# Side-chain swaps in a nanobody against a bacterial helicase

The target was a bacterial protein classed among the superfamily II DNA or RNA helicases, possibly a single domain of one.

Target sequence: MPNDKAFGNVIYSYSRAEAIADGVLVDVTEQAKATGFKLPTVVTDNLYHHYIEPPAGLAGEGQSVTGRLHDLLTLALFAAKRAVNSDRVYFKVAFLMTPGHTETVEVIAHIGPGDSAEPVLTIMLPEDD

Starting nanobody: QVQLVESGGSLVQPGGSLRLSCAASGRTINVLIMGWFRQAPGKEREFVAAINLVRDTTNYADSAKGRFTLSRDNTKNTVYLQMNSLKPDDTAVYYCAAERMSLSNVNKGGKSYWGQGTQVTVSS

Folding the sequences together gives this model.
């Protein structure tokens, strides 16, 4: 099909700003700056709520949104520094999900154009891409 | 892959009503927009209605406003087009469409999926 966009910019368009306002993307730009990123940065809803928010019962295990987000962003930064001629990098993050059990998750960091064509960073699960 | 299956197309008299359904299945995560297009013989396919599944906001073509209502079920996997006060000019194949977003490029739109279409004929 020459045009695979059904709803397009002409009839209905959805912006990154709208996606952030709707909670489809979670703005983590301030935390990313603290880790060393210089770009506006989001984490997808699915990644954030399933992995960055600690599952119930882990608060006593030293787990917090701040810590899990920092771990994610630190690993994303290291992966992005190794990227060669690609707008996508893949990396793995281990998240404690229950006492004594971690889950290793494949994550994608993507650099692409924002609503004003500025470079922006999206950190997401493979199913989000 | 998102699969879309339309149903409800029929022959109806002018002034009549019809309800179209579109069920989405498969990889429906991040399908954020669903809606309807139609194509009459010899004409370009035209937009009828769309719903943003996150905001529950709807948009209608001018030809549909006041006569057609787009809604969805609680699971967000099925949308309905209620068509009232049907006219012969509404005769067309009605296509369900969905956009599954790549969340890294949400502002460039998503990948579109189409159903096979359902025939609506408004005639005496």
């Amino acid at each position: 099909m020459p045009n695979d966009k059904a709803f397009g910019n002409v009839i209905y368009s959805y912006s990154r700003a709208e996606a952030i306002a709707d909670g489809v993307l979670v703005d983590v730009t301030e935390q990313a700056k603290a880790t060393g990123f210089k770009l506006p940065t989001v984490v997808t809803d699915n990644l954030y709520h399933h992995y960055i928010e600690p599952p119930a019962g882990l608060a006593g295990e030293g787990q917090s949104v701040t810590g899990r987000l920092h771990d994610l962003l630190t690993l994303a930064l290291f992966a992005a520094k190794r990227a060669v001629n690609s707008d996508r990098v893949y990396f793995k993050v281990a998240f404690l999900m229950t006492p004594g059990h971690t889950e290793t998750v494949e994550v994608i960091a993507h650099i692409g154009p924002g609503d004003s064509a500025e470079p922006v960073l999206t950190i997401m699960l493979p199913e989000d891409d | 892959q998102v699969q879309l299956v339309e149903s409800g197309g029929s022959l109806v008299q002018p002034g009549g009503s019809l309800r179209l359904s579109c069920a989405a299945s498969g990889r429906t995560i991040n399908v954020l927009i669903m809606g309807w297009f139609r194509q009459a013989p010899g004409k370009e396919r035209e937009f009828v209605a769309a719903i943003n599944l996150v905001r529950d906001t709807t948009n209608y073509a001018d030809s549909a406003k006041g006569r057609f209502t787009l809604s969805r079920d609680n699971t967000k996997n099925t949308v309905y087009l209620q068509m009232n006060s049907l006219k012969p000019d509404d005769t067309a194949v009605y296509y369900c469409a969905a956009e599954r977003m790549s969340l890294s490029n949400v502002n460039k739109g998503g990948k579109s999926y189409w159903g096979q279409g359902t025939q609506v004929t408004v005639s005496s």

Residues are numbered sequentially along each chain, not by an antibody scheme. The site on the target included an N-terminal loop bearing Phe7, Tyr12 and Tyr14, a helix presenting Glu18 and Asp22, several strand residues, and the acidic tail from Glu127 to Asp129. Nothing was tested at the bench: all structures and effects on binding are computed predictions.

## Round 1: N107F

The swap under evaluation was N107F, and the result was a far looser predicted binder than the starting design. In the binder's CDR3, Asn107 had hydrogen-bonded to the target's Asp115 and the backbone of Pro113 and Gly114. With phenylalanine, the complex could not be modelled reliably, perhaps because the ring was too bulky. The swap was dropped.

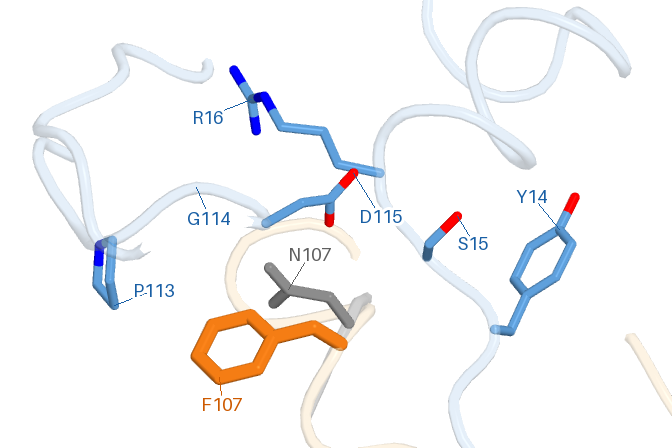
N107F near target Pro113, Gly114 and Asp115, with the old side chain gray, the new one orange and target residues blue. These views use one predicted model apiece and draw its polar contacts as dashes; only those that persist from model to model count as bonds in the text.

## Round 2: M101F

A look at M101F suggested that it helped predicted binding. Met101, in the binder's CDR3, had only grazed the target's Asp128, whereas Phe101 lay against the target's Tyr14. Pairing aromatic rings buries nonpolar surface, which plausibly outweighed the polar contacts lost elsewhere. This became the best design so far.

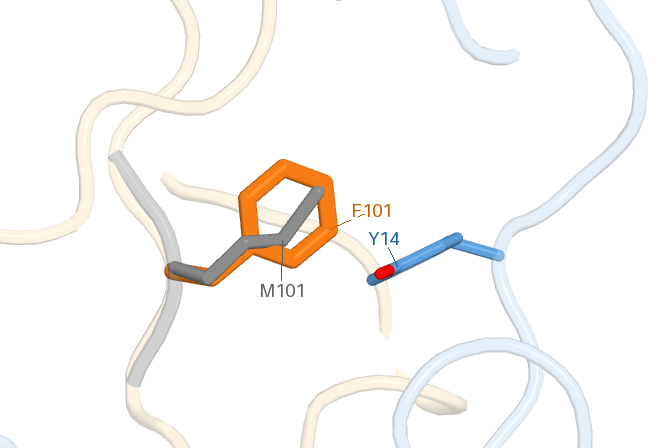
M101F beside target Tyr14.

## Round 3: L32K and L103Q

The L32K and L103Q form of the binder was predicted to grip far less tightly than the best design so far. The binder's Leu32 had rested on target Tyr14, and its Leu103 on target Val24, Thr44 and Asp128. No dependable structure emerged. Both swaps put polar groups where hydrocarbon had been, so neither could be singled out, and both were dropped.

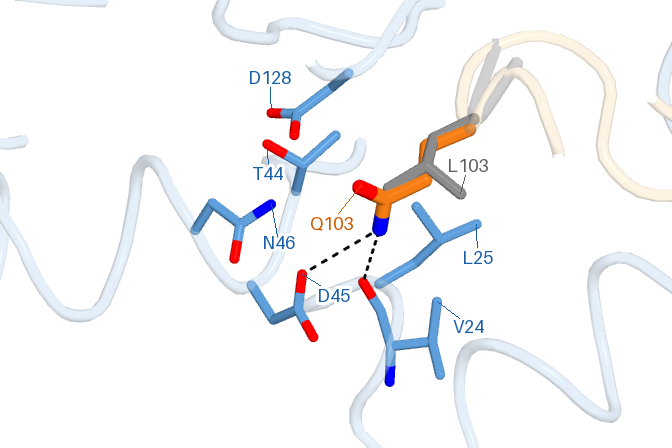
L103Q near target Val24, Leu25, Thr44 and Asp128.

## Round 4: G35R and N52F

Following G35R and N52F, predicted binding was enhanced. In the binder's CDR1, Gly35 had scarcely reached target Phe7; Arg35 formed a salt bridge with target Asp4 and hydrogen-bonded to target Tyr12. In CDR2, Asn52 had lacked a stable partner, while Phe52 met target Tyr14. The binder shifted, and its Ile33 and Phe37 lost contact with target Phe7. Either swap could have driven the gain, and both were carried forward.

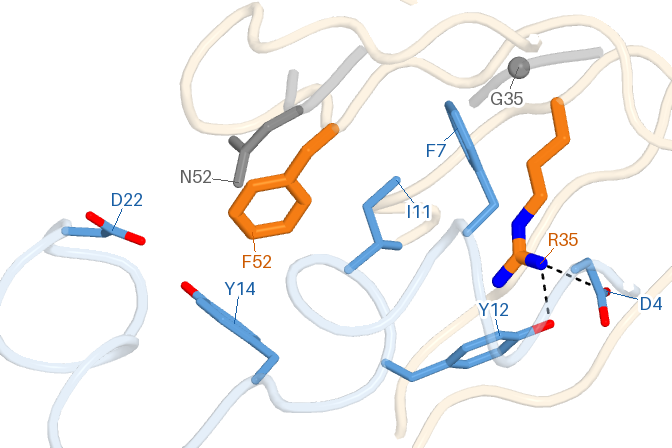
G35R and N52F with target Asp4, Phe7, Tyr12 and Tyr14.

## Round 5: N107P

Were the binder to take on N107P, the prediction was for about the same binding. Binder Asn107 had hydrogen-bonded to target Gly114 and Asp115. In a shifted arrangement, Pro107 instead made a backbone hydrogen bond with target Tyr14 and nestled against Tyr14, Ala19 and Leu25. Asparagine's bonds thus seemed replaceable, with a compact ring tolerated where a large one had not been. Asn107 stayed.

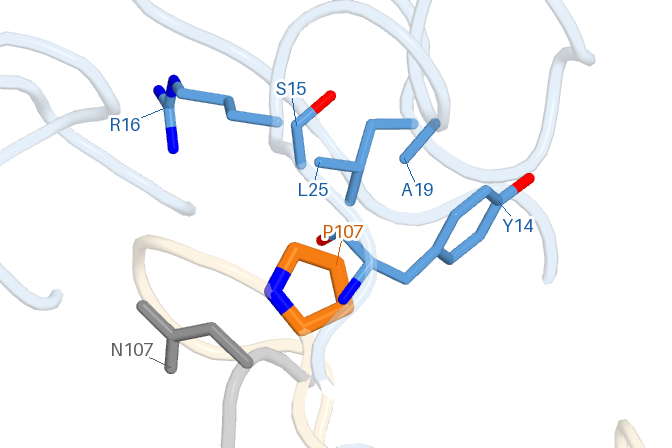
N107P near target Tyr14, Ala19 and Leu25, with the old binder laid onto the new pose.

## Round 6: N59E

The predicted consequence of N59E was strengthened binding. Asn59, in the binder's CDR2, had simply touched target Phe7. Glu59 contacted target Ala6 and Phe7 and hydrogen-bonded to the backbone of Phe7 and Gly8, as binder Arg35 now did too. A carboxylate is a good acceptor for exposed backbone NH groups, and it probably helped hold this loop in place. The swap was kept.

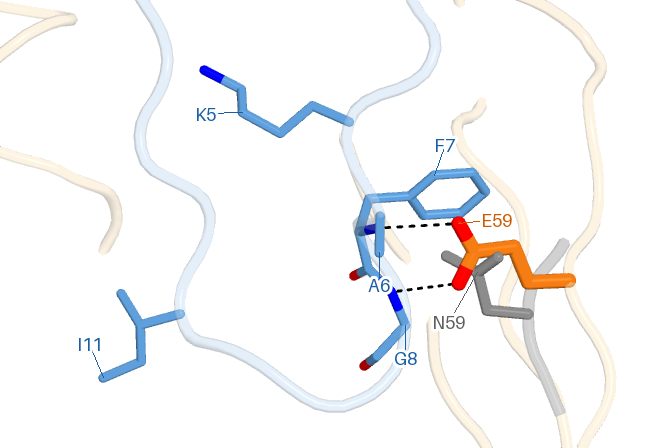
N59E beside target Ala6, Phe7 and Gly8.

## Round 7: F52W and F101K

Next under evaluation were F52W and F101K, which gave a far looser predicted binder than the best design so far. Binder Phe52 had come to span target Phe7, Tyr12 and Tyr14, but Trp52 kept only Tyr14. Binder Phe101 had lain against both tyrosines, while Lys101 merely brushed target Tyr14 and Asp128. The aromatic cluster seemed to loosen at both positions, and the pair was discarded.

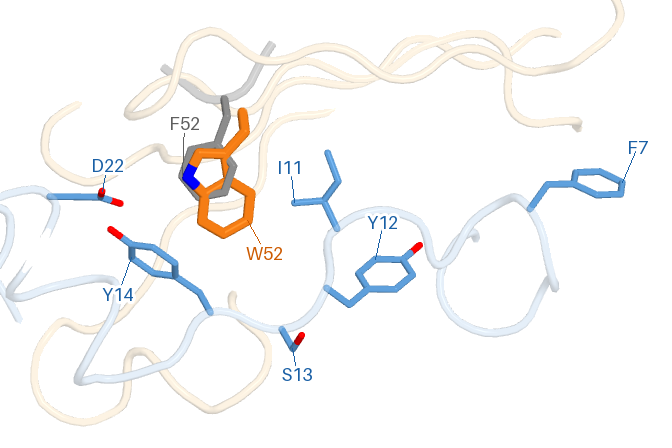
F52W near target Phe7, Tyr12 and Tyr14.

## Round 8: F101M

On inspection, F101M seemed to hurt predicted binding badly. Restoring the binder's original methionine traded firm contact with target Tyr12 and Tyr14 for glancing contact with Tyr14 and Asp128. Methionine is hydrophobic but flexible, so a rigid, flat face appeared to matter here. Phe101 stayed.

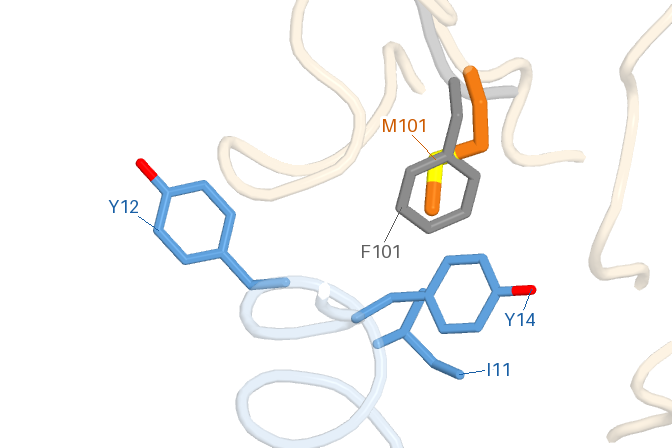
F101M near target Ile11, Tyr12 and Tyr14.

## Round 9: R35G

The R35G form of the binder gripped less tightly in the prediction. By now, binder Arg35 was hydrogen-bonding to the backbone of target Phe7, Gly8 and Val10. Glycine, with no side chain, lost those bonds and only skimmed Phe7, and the binder shifted. This reversal isolated arginine's contribution, which probably came from donating hydrogen bonds to the loop's carbonyls. Arg35 was retained.

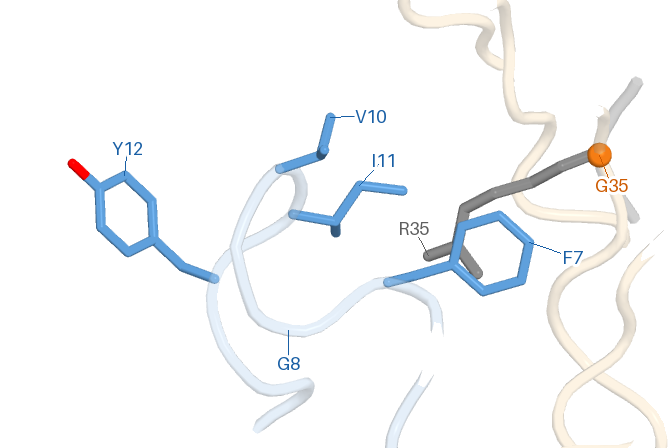
R35G near target Phe7, Gly8 and Val10.

## Round 10: N30G and R55Y

Following N30G and R55Y, predicted binding was sharply reduced. Binder Asn30 had hydrogen-bonded to target Asp128, and binder Arg55 had formed salt bridges with target Glu18 and Asp22, besides bonding to Tyr12. The variant gave no trustworthy structure. Each swap removed a partner for an acidic patch, a plausible cause that could not be assigned to either alone. Neither was kept.

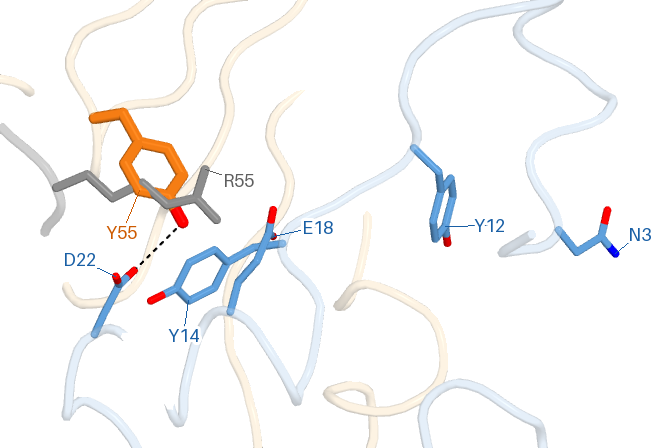
R55Y near target Tyr12, Glu18 and Asp22.

## Round 11: R27K and E59L

Were the binder to adopt R27K and E59L, the expected result would be a loss of binding. Arg27, in the binder's CDR1, had hydrogen-bonded to the backbone of target Pro126 and Asp129; Lys27 kept the charge but only leaned on target Glu127. Binder Leu59 still touched target Phe7 but lacked glutamate's bonds to the loop. Either loss could have mattered, and the pair was set aside.

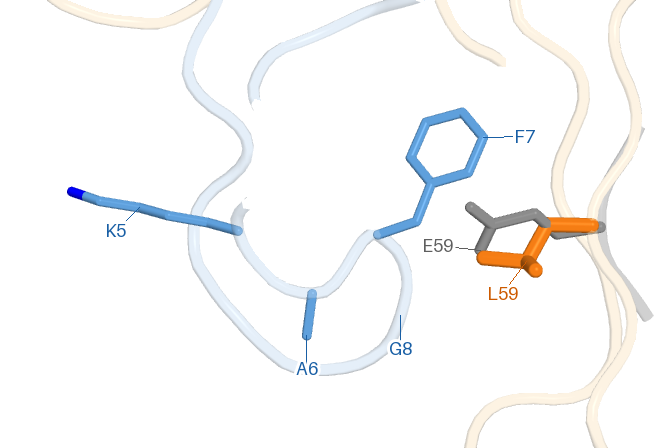
E59L near target Ala6, Phe7 and Gly8.

## Round 12: R27I

The computed consequence of R27I was greatly weakened binding. Where binder Arg27 had bonded to the backbone of the target's tail, Ile27 found no lasting contact. The binder's Ile29 and Asn30 also let go of target Glu127 and Asp128. A short, nonpolar side chain seemed poorly suited to holding this acidic stretch, and Arg27 stayed.

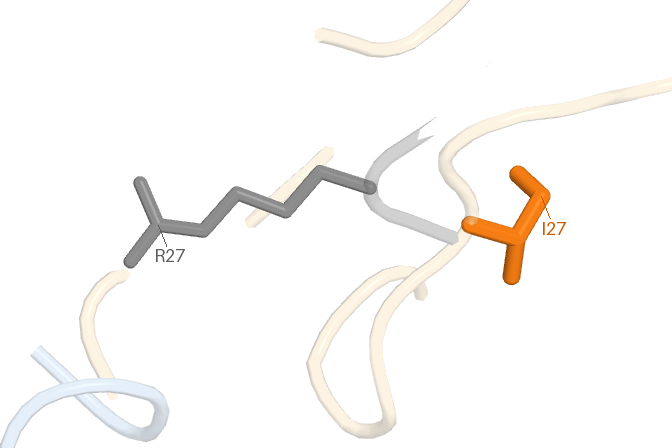
R27I, with the old binder laid onto the new pose and no target residue close enough to draw.

## Round 13: F52L and L103Y

The swaps evaluated here were F52L and L103Y, and the predicted binder was far looser than the best design so far. Binder Leu52 kept target Tyr14 but gave up Phe7 and Tyr12. Binder Tyr103 preserved leucine's contacts with target Val24, Leu25, Thr44 and Asp128, including the backbone hydrogen bond, so its own contacts explained no loss. Elsewhere, binder Arg27 lost its bonds to the target's tail. Both swaps were dropped.

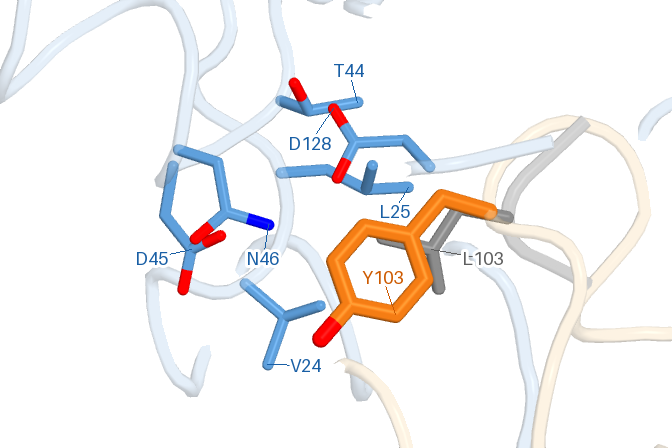
L103Y near target Val24, Leu25, Thr44 and Asp128.

## Round 14: A50Y

A check of A50Y suggested that it hurt predicted binding. Ala50, in the binder's CDR2, had sat against target Phe7, whereas Tyr50 made only faint contact with target Tyr12. Binder Ile33 and Arg35 also lost contacts with Phe7. The small alanine probably left room for the target's ring, and it was retained.

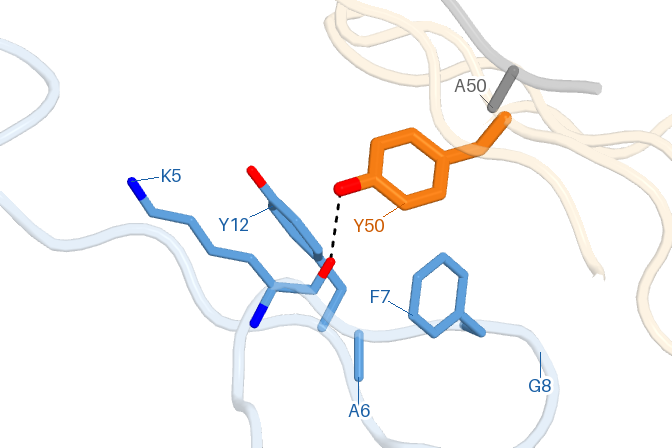
A50Y near target Phe7 and Tyr12.

## Round 15: E59L

The E59L form of the binder was predicted to grip far less tightly. Binder Leu59 touched target Phe7 but could not replace glutamate's hydrogen bonds to the backbone of Phe7 and Gly8, and binder Arg35 lost its bonds to both. The two charged side chains apparently held the loop together. The contacts did not explain why the loss had been milder alongside R27K. Glu59 stayed.

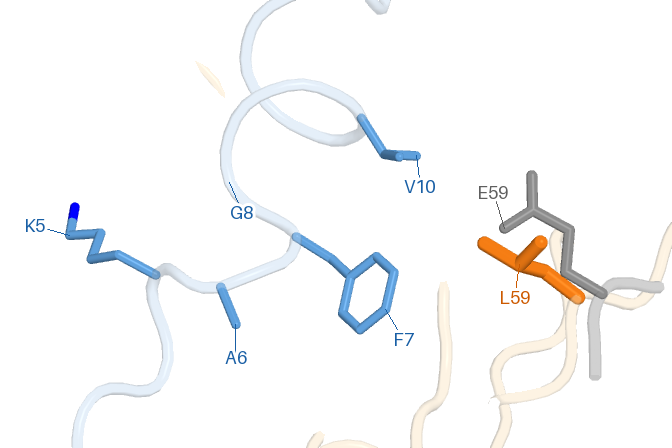
E59L beside target Ala6, Phe7, Gly8 and Val10.

## Round 16: F52L

Following F52L alone, predicted binding was reduced. Binder Leu52 again reached target Tyr14 but not Phe7 or Tyr12. Since tryptophan had lost the same partners, fit seemed more important than size or hydrophobicity alone. The loss was smaller than in round 13, suggesting that L103Y had added a cost there. Phe52 was retained.

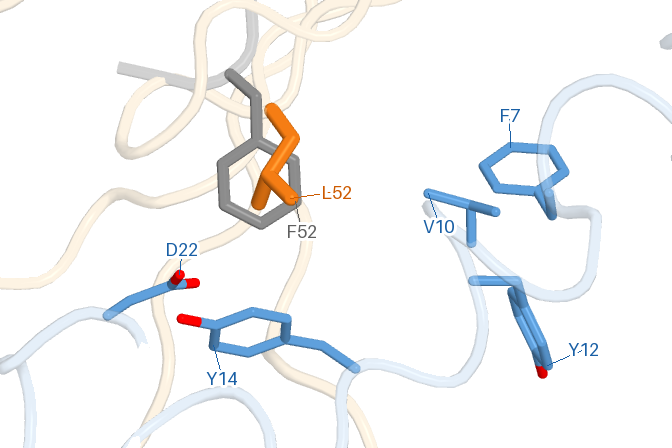
F52L near target Phe7, Tyr12 and Tyr14.

## Round 17: G110L

Were the binder to take on G110L, the predicted result would be a large loss of binding. Gly110, in the binder's CDR3, had lightly brushed target Ile11 and Tyr12. Leu110 pressed against Tyr12, but binder Glu59 lost contacts with target Ala6 and Phe7. The added bulk may have displaced the target's loop, or CDR3 may have needed glycine's flexibility. The swap was discarded.

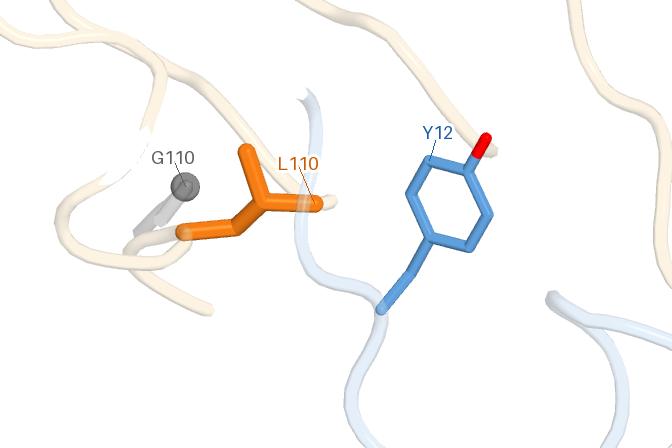
G110L beside target Tyr12.

## Round 18: F101L

The predicted consequence of F101L was much weaker binding. Unlike phenylalanine, binder Leu101 touched target Tyr14 without reaching Tyr12, and binder Leu32 and Ile33 lost their contacts with the target's aromatic residues. As with methionine, an aliphatic side chain seemed unable to stand in for the ring. Phe101 stayed.

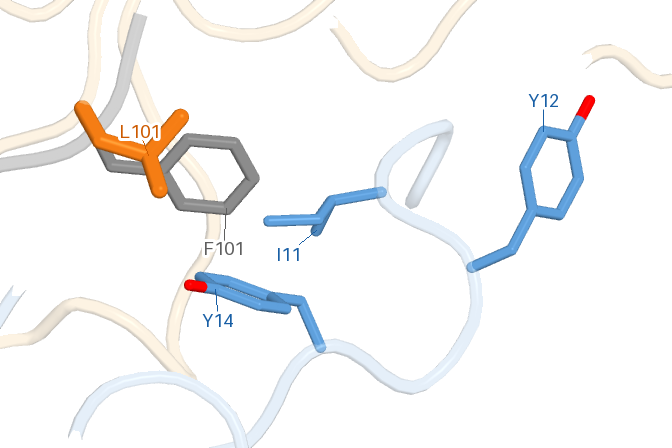
F101L near target Ile11, Tyr12 and Tyr14.

## The final design

The best design overall came from round 6 and carried G35R, N52F, N59E and M101F. It was predicted to bind far better than the starting nanobody, with a confidently modelled interface.

Final sequence: QVQLVESGGSLVQPGGSLRLSCAASGRTINVLIMRWFRQAPGKEREFVAAIFLVRDTTEYADSAKGRFTLSRDNTKNTVYLQMNSLKPDDTAVYYCAAERFSLSNVNKGGKSYWGQGTQVTVSS

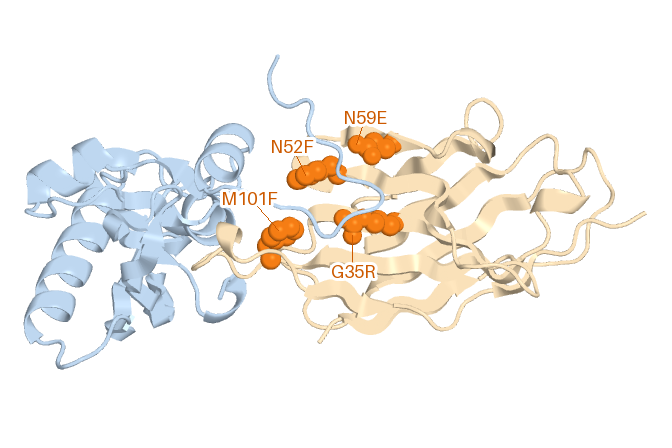
The whole final complex, with the target pale blue, the binder pale orange and the side chains that differ from the start as orange spheres.

## What this target wants from a binder

The predictions favored phenylalanine at binder positions 52 and 101, against the aromatic surface of target Phe7, Tyr12 and Tyr14. They also favored charged side chains able to hydrogen-bond to the backbone of that loop, Arg35 and Glu59, and small residues nearby, Ala50 and Gly110. At the target's acidic tail, they favored the long, positive reach of binder Arg27.

The case for keeping binder Asn30 and Arg55 against acidic patches, and Leu32 and Leu103 against nonpolar ones, was less direct, because these were changed only in pairs. Binder position 107 accepted asparagine or proline.

The predictions disfavored aliphatic replacements for the binder's phenylalanines, nonpolar replacements for its backbone-bonding side chains, and added bulk at positions 50, 107 and 110.